# Fitting a minibinder around the helices of FliS

How does a small protein cover a surface where oily side chains lie beside charged ones? It must bury the first kind without stranding the second. That is the problem posed by FliS from Planctomicrobium piriforme, our target for an 89-residue minibinder.

The target sequence: MIGLNLLRAKARDMHPHLAYRRSAQSAWTRIDMLLAIYNAAIESMDSGIDLLNRHDSQAYPSAQLRTSQLLLLLLDGIDPDSAEVSARIRDLCIFCFSQISTPSIENWTNAREVLATLRDGFEAIRAEGVRLEAEGVIPQLSMSASHTVLHA

The starting binder: MIEKEFEKKKKKVKKEIKKYPKNSPEVKELLKAVKDELSSKSEEIIEVIKSFSLASLLMIEFLVEDLGMSKDELKEIVSEEELDKYFNK

In silico complex, binder last:
């Protein structure tokens, strides 16, 4: 089955704005990494919904696998003990995981709506997140001292 | 192996699915609570960003396969120990 590799290649090709974000900044930030994962997951969900609309049962398992992997990445990164809201986000991501386990346009749409709402919320505070990381309130993603003289 | 790590994590989540919200009103309530925290730029949301782990093998695969990062670029983000695990698997 070549659908998984094709979907990964298409997803990478369909995210050129993420590469441009890195070049527009001196370094990746934690909030931009988080947004990259949300955006990749939403695009994978859109691909799965499109396949379900087209009744493409051959390609659907690969889209489900990729979407599952991206949701697992989000779940693996969340520390549910760090804040009460962290546990809520984790619960919402588990809901999304359960929804995309069924080949149902309605269920996949439910999952997409949840994840898109979260992504939109993080996107709306992106500038603040970048600023807080530059100020050291959020520990910088990289320990490269050559690019992070922010304490002077 | 990355495939084994994904399967391990997948099994863990499947065991937990029965404990989490499965209906629209419960999910909408959780989503609204998170939206309110995001809108207020609360310290809890800042903690979400601070605590999100980027050092896992799953994350390294995403950075390589989806974002196209080279090993040299990854050294600025992820510890050499985790990179060795990924590339020497």
């Amino acid at each position: 089955m070549i659908g998984l590799n094709l979907l990964r290649a298409k997803a990478r090709d369909m995210h050129p704005h993420l590469a441009y974000r890195r070049s527009a900044q001196s370094a990746w930030t934690r909030i931009d990494m988080l947004l990259a994962i949300y955006n990749a997951a939403i695009e994978s969900m859109d691909s799965g919904i499109d396949l379900l609309n087209r009744h493409d049962s051959q390609a659907y398992p690969s889209a489900q696998l990729r979407t599952s992997q991206l949701l697992l990445l989000l779940l693996d990164g969340i520390d549910p003990d760090s804040a009460e809201v962290s546990a809520r986000i984790r619960d919402l991501c588990i809901f999304c995981f359960s929804q995309i386990s069924t080949p149902s346009i309605e269920n996949w749409t439910n999952a997409r709506e949840v994840l898109a709402t979260l992504r939109d919320g993080f996107e709306a505070i992106r500038a603040e997140g970048v600023r807080l990381e530059a100020e050291g309130v959020i520990p910088q993603l990289s320990m490269s001292a050559s690019h992070t003289v922010l304490h002077a | 192996m990355i495939e084994k790590e994904f399967e391990k994590k997948k099994k863990k989540v499947k065991k937990e699915i029965k404990k989490y919200p499965k209906n629209s009103p419960e999910v909408k309530e959780l989503l609204k609570a998170v939206k309110d925290e995001l809108s207020s730029k609360s310290e809890e949301i800042i903690e979400v960003i601070k605590s999100f782990s980027l050092a896992s093998l799953l994350m390294i695969e995403f950075l390589v396969e989806d974002l196209g990062m080279s090993k040299d670029e990854l050294k600025e983000i992820v510890s050499e120990e985790e990179l060795d695990k990924y590339f020497n698997k």

Every structure and every change in binding here is computed, and none is measured. Each variant is made from the best design so far, the incumbent, and compared with it.

## The central loop and the first helix

The E44->L, F52->W variant is predicted to lose affinity. On the binder's third helix, E44 hydrogen-bonds to the backbone of target V85; leucine gives that up and only grazes the surface. In the following loop, F52 nestles among target L34, I37, L74, G77 and I78. Tryptophan reaches target R30 and M33 but leaves L74 and I78, perhaps too bulky to sit the same way. Either mutation could be responsible.

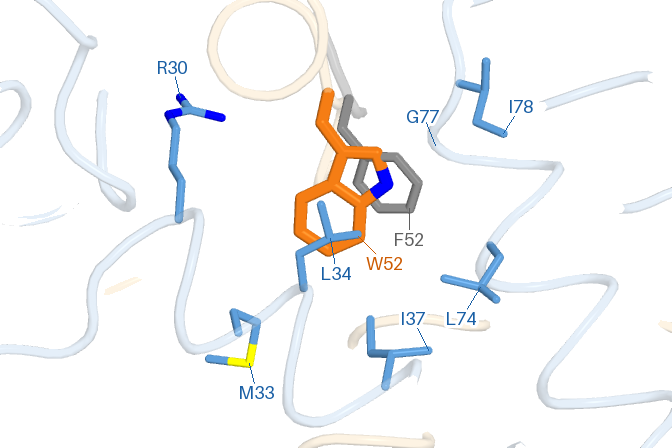
F52->W near target L34, I37, L74 and I78, with the old side chain gray, the new one orange and target residues blue. Only one of the repeated predictions is pictured each time, with dashes for its possible hydrogen bonds; the text follows the consensus of the predictions, so the two can differ.

Predicted binding deteriorates after K9->H and E16->N. These first-helix residues form salt bridges, K9 with target D76 and E16 with target R90. Histidine keeps only packing contact and asparagine finds no steady partner, so lost charge pairing is the likely cost.

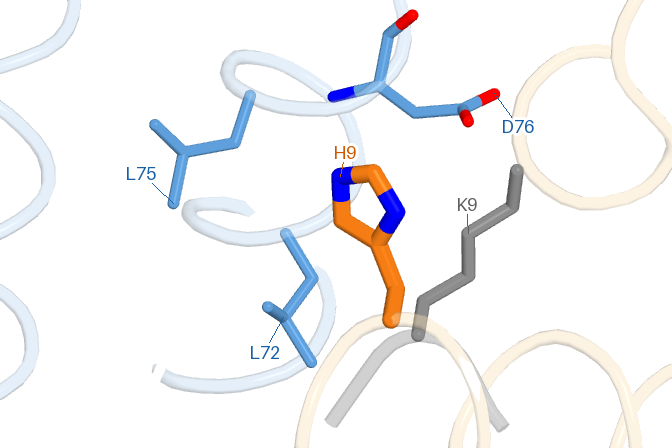
K9->H beside target L72, L75 and D76.

Here is the prediction for S53->A with L58->F: binding is down. Binder S53, in the central loop, loses its backbone hydrogen bond to target G77. Alanine has the same backbone, so the loop presumably shifts. On the fourth helix, F58 adds contact with target L72 and L73, while binder F52 slips off target L74 and I78.

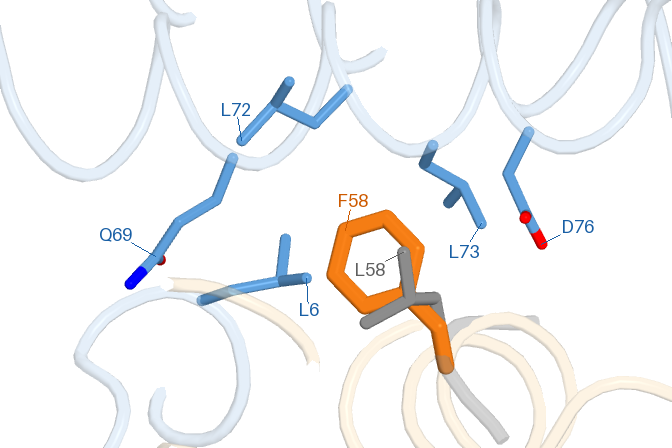
L58->F beside target L72, L73 and D76.

## The second helix and both sides of the target

The V34->M, K50->Y variant loses affinity in the model. On the second helix, methionine meets the same residues as valine, including target V85, I89 and L92. On the third, tyrosine keeps target P139 but loses I138. Neither larger residue finds a new partner, though we cannot divide the blame.

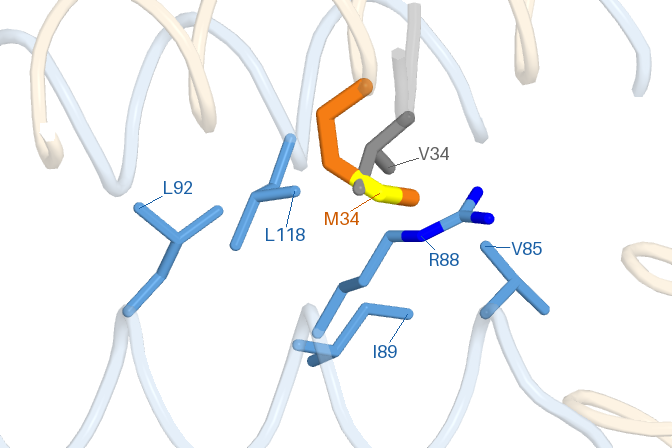
V34->M against target V85, R88, I89, L92 and L118.

Computed binding also deteriorates after K9->F alone. The ring lies against target L72 and L75, but the salt bridge to D76 disappears. With this mutation isolated, we can infer that pairing with the aspartate is worth more than extra oily contact.

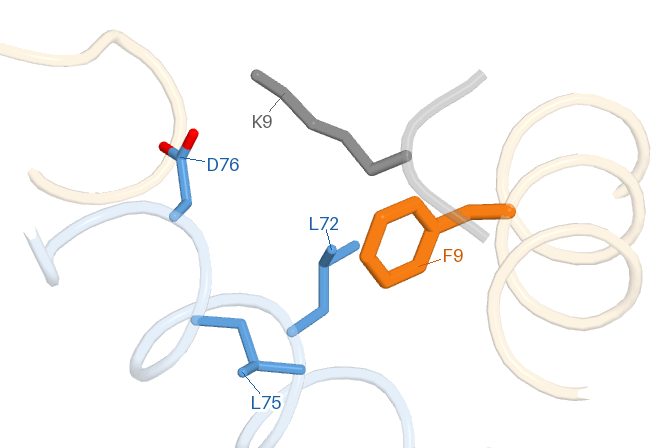
K9->F near target L72, L75 and D76.

For I45->V with F62->L, predicted binding is sharply down. The shortened residue 45, on the third helix, now only brushes target V85. On the fourth, F62 spans target A36, I37, A40, L70 and L73, whereas leucine reaches just L70 and L73. An underfilled pocket is a plausible cause, though both mutations remove bulk.

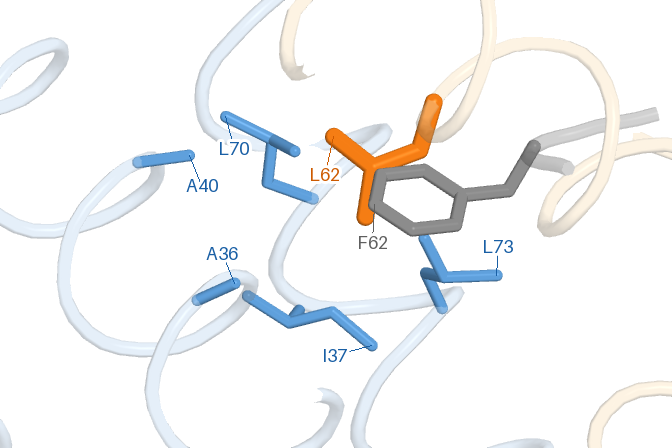
F62->L among target A36, I37, A40, L70 and L73.

The V27->M, L30->I variant is predicted to gain affinity. Both sit on the second helix. Methionine keeps valine's contact with target F95 and extends to L92, while isoleucine retains target R88 and L92. The longer, flexible side chain may fill this hydrophobic patch better, but the pair is only tested together. This becomes the incumbent.

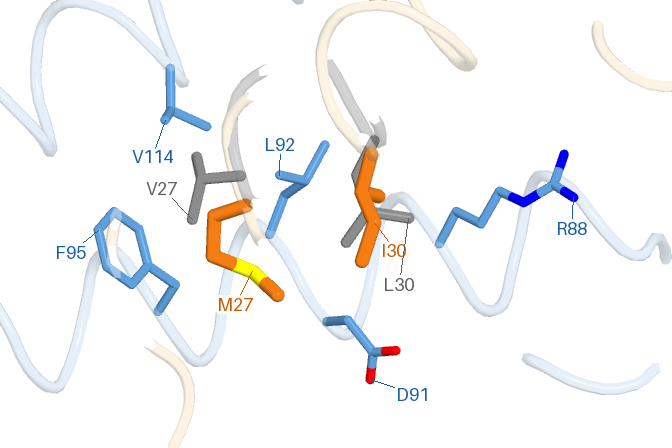
V27->M and L30->I near target R88, L92 and F95.

## The third helix and the outer edge

Modelled binding deteriorates after E44->I and F52->Q. Again residue 44 loses its hydrogen bond to target V85. Glutamine at 52 makes a backbone hydrogen bond with target G77 but abandons I37, L74 and I78. A polar amide probably suits this oily hollow poorly, although the two mutations cannot be separated.

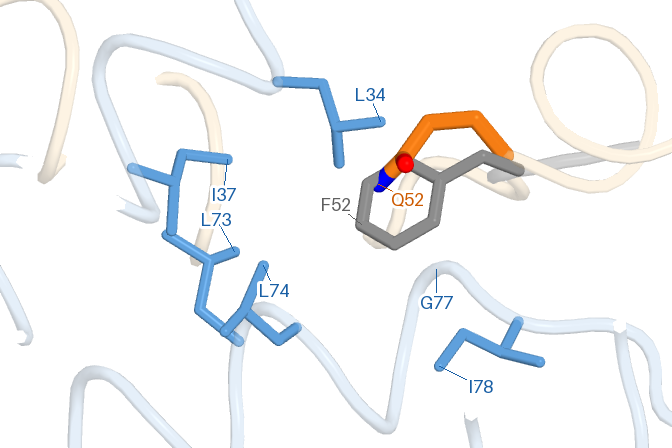
F52->Q among target L34, I37, L74, G77 and I78.

The forecast for I49->V is that binding is flat. This third-helix residue lets go of target I138 but keeps R30, I31 and F122, which apparently suffices. The incumbent stays.

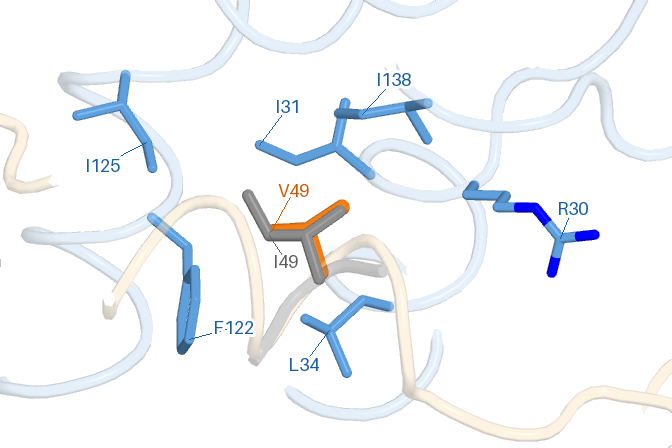
I49->V near target R30, I31, F122 and I138.

The E80->I variant keeps its predicted affinity. Neither side chain, out on the sixth helix, touches the target steadily, so there is little to gain or lose.

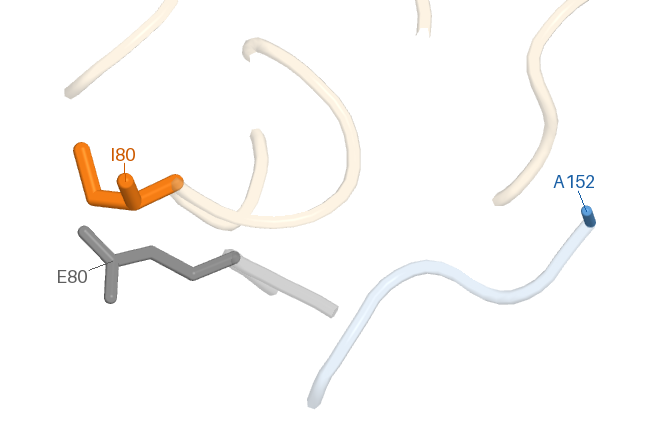
E80->I, with target A152 drawn.

Predicted binding remains comparable after E73->D and E80->Q. Aspartate on the fifth helix just skims target R22, where glutamate had no steady partner, and residue 80 still makes no lasting contact. None of these edge mutations is carried forward.

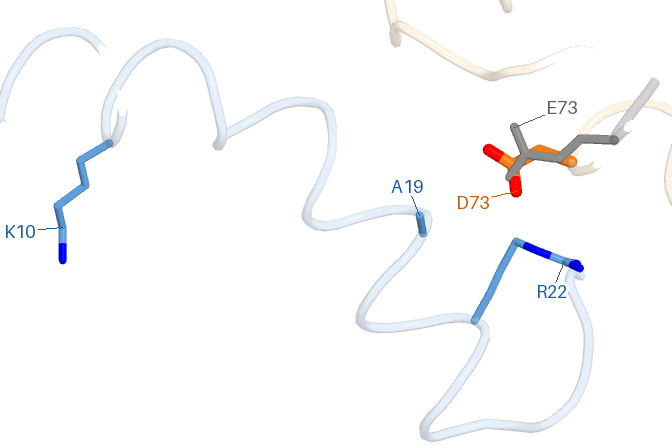
E73->D, with target K10, A19 and R22.

## Around target D76 and F122

Here is the computed call for A55->D: binding is up. Alanine in the central loop has no steady partner, whereas aspartate makes a backbone hydrogen bond with target D76. Since both residues are acidic, a change in loop shape seems likelier than charge attraction. Binder F52 shifts too, toward target R30 and M33. This variant is the new incumbent.

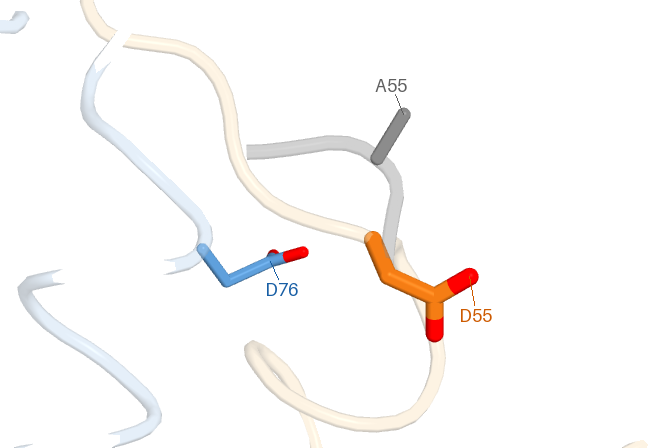
A55->D beside target D76.

The L38->F, M59->A variant gains affinity in the prediction. On the second helix, phenylalanine keeps target L118, G121 and F122 and adds I125; glycine's lack of a side chain may leave room for the ring. On the fourth, residue 59 trades target M33 for L73 as it shrinks. Neither earns the credit alone, and both pass into the incumbent.

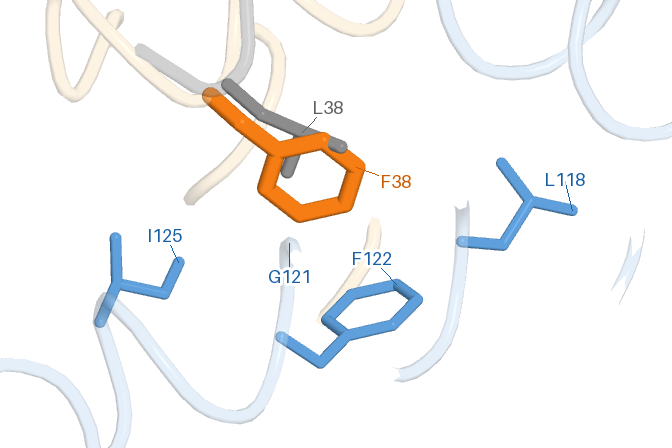
L38->F against target L118, G121, F122 and I125.

## The fourth helix and the flanks

Modelled binding remains comparable after S24->E and L58->F. On the second helix, serine hardly touches the target, and glutamate lands near the like charge of target E106. F58 covers target L72 and L73, as leucine now does. The ring seems tolerable here, which casts some suspicion on S53->A in the earlier pairing, though the background differs. We keep the incumbent.

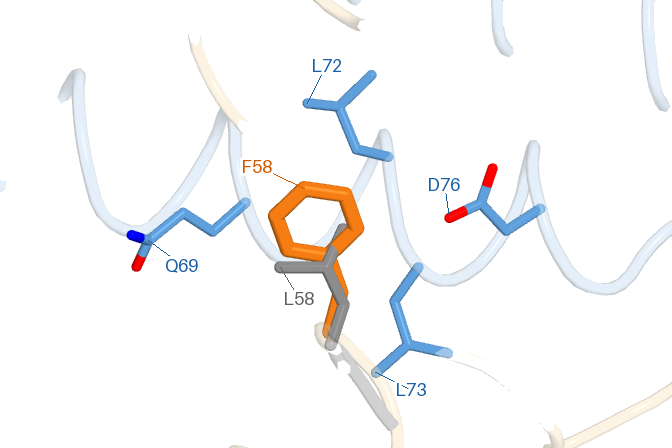
L58->F near target Q69, L72, L73 and D76.

For S56->R with I77->L, expected binding is down. Loop residue 56 leaves target D76 for M143, so the arginine forms no salt bridge with that acid. On the fifth helix, residue 77 moves from target L141 to W28. The first helix loses some contacts as well, suggesting a wider shift in pose.

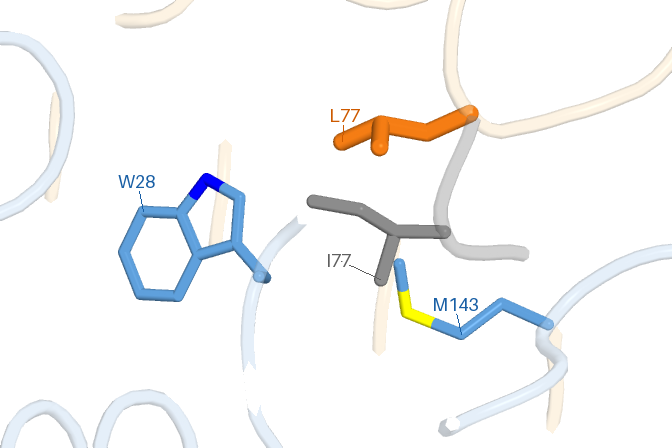
I77->L with target W28 and M143, the old binder laid onto the new pose.

The K35->Y, F62->I variant is predicted to lose a great deal of affinity. Tyrosine on the second helix keeps target T117 and adds D120 and G121, but isoleucine at 62 holds only target L73. Both variants that remove F62 suffer large losses, which points toward the ring, although neither isolates it.

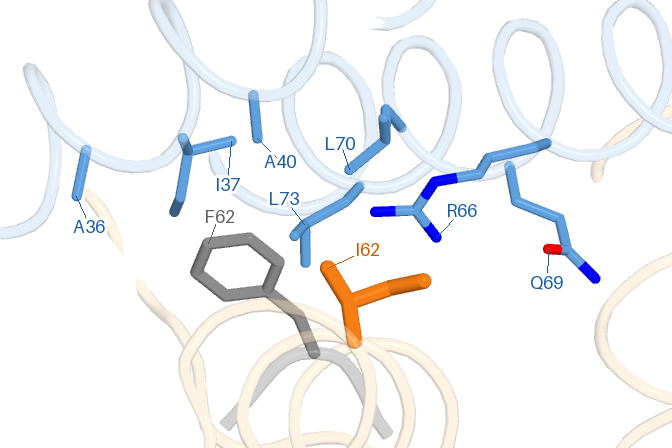
F62->I among target A36, I37, A40, L70 and L73.

## What this surface asks for

The best design carries V27->M, L30->I, L38->F, A55->D and M59->A. Its modelled interface is confident, and its predicted binding is far better than the starting binder's.

The final sequence: MIEKEFEKKKKKVKKEIKKYPKNSPEMKEILKAVKDEFSSKSEEIIEVIKSFSLDSLLAIEFLVEDLGMSKDELKEIVSEEELDKYFNK

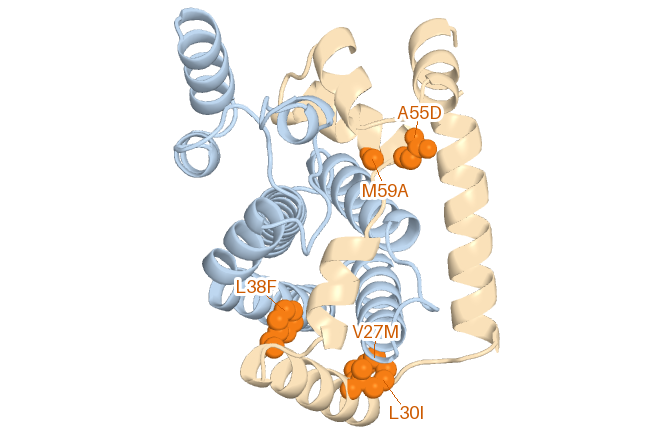
The final complex, with the target pale blue, the binder pale orange and side chains that differ from the start as orange spheres.

The predictions favor phenylalanine at binder 62, between target A36, I37, A40, L70 and L73, and at binder 52, beside target L34, L74 and I78. They favor hydrophobic reach along the second helix: M27 with I30 near target L92, and F38 near target F122 and I125, accompanied by a small residue at binder 59. Most of this evidence comes from paired mutations.

Single mutations support lysine at binder 9, paired with target D76, and aspartate at binder 55, though the latter's hydrogen bond does not persist in the final model. The predictions also lean toward keeping binder E16, E44 and S53 with their polar contacts. Binder 49 tolerates valine, and 73 and 80 appear to matter little. What they discourage is trading a salt bridge for oily contact, putting aliphatic side chains in place of F62, or enlarging a residue that already fits.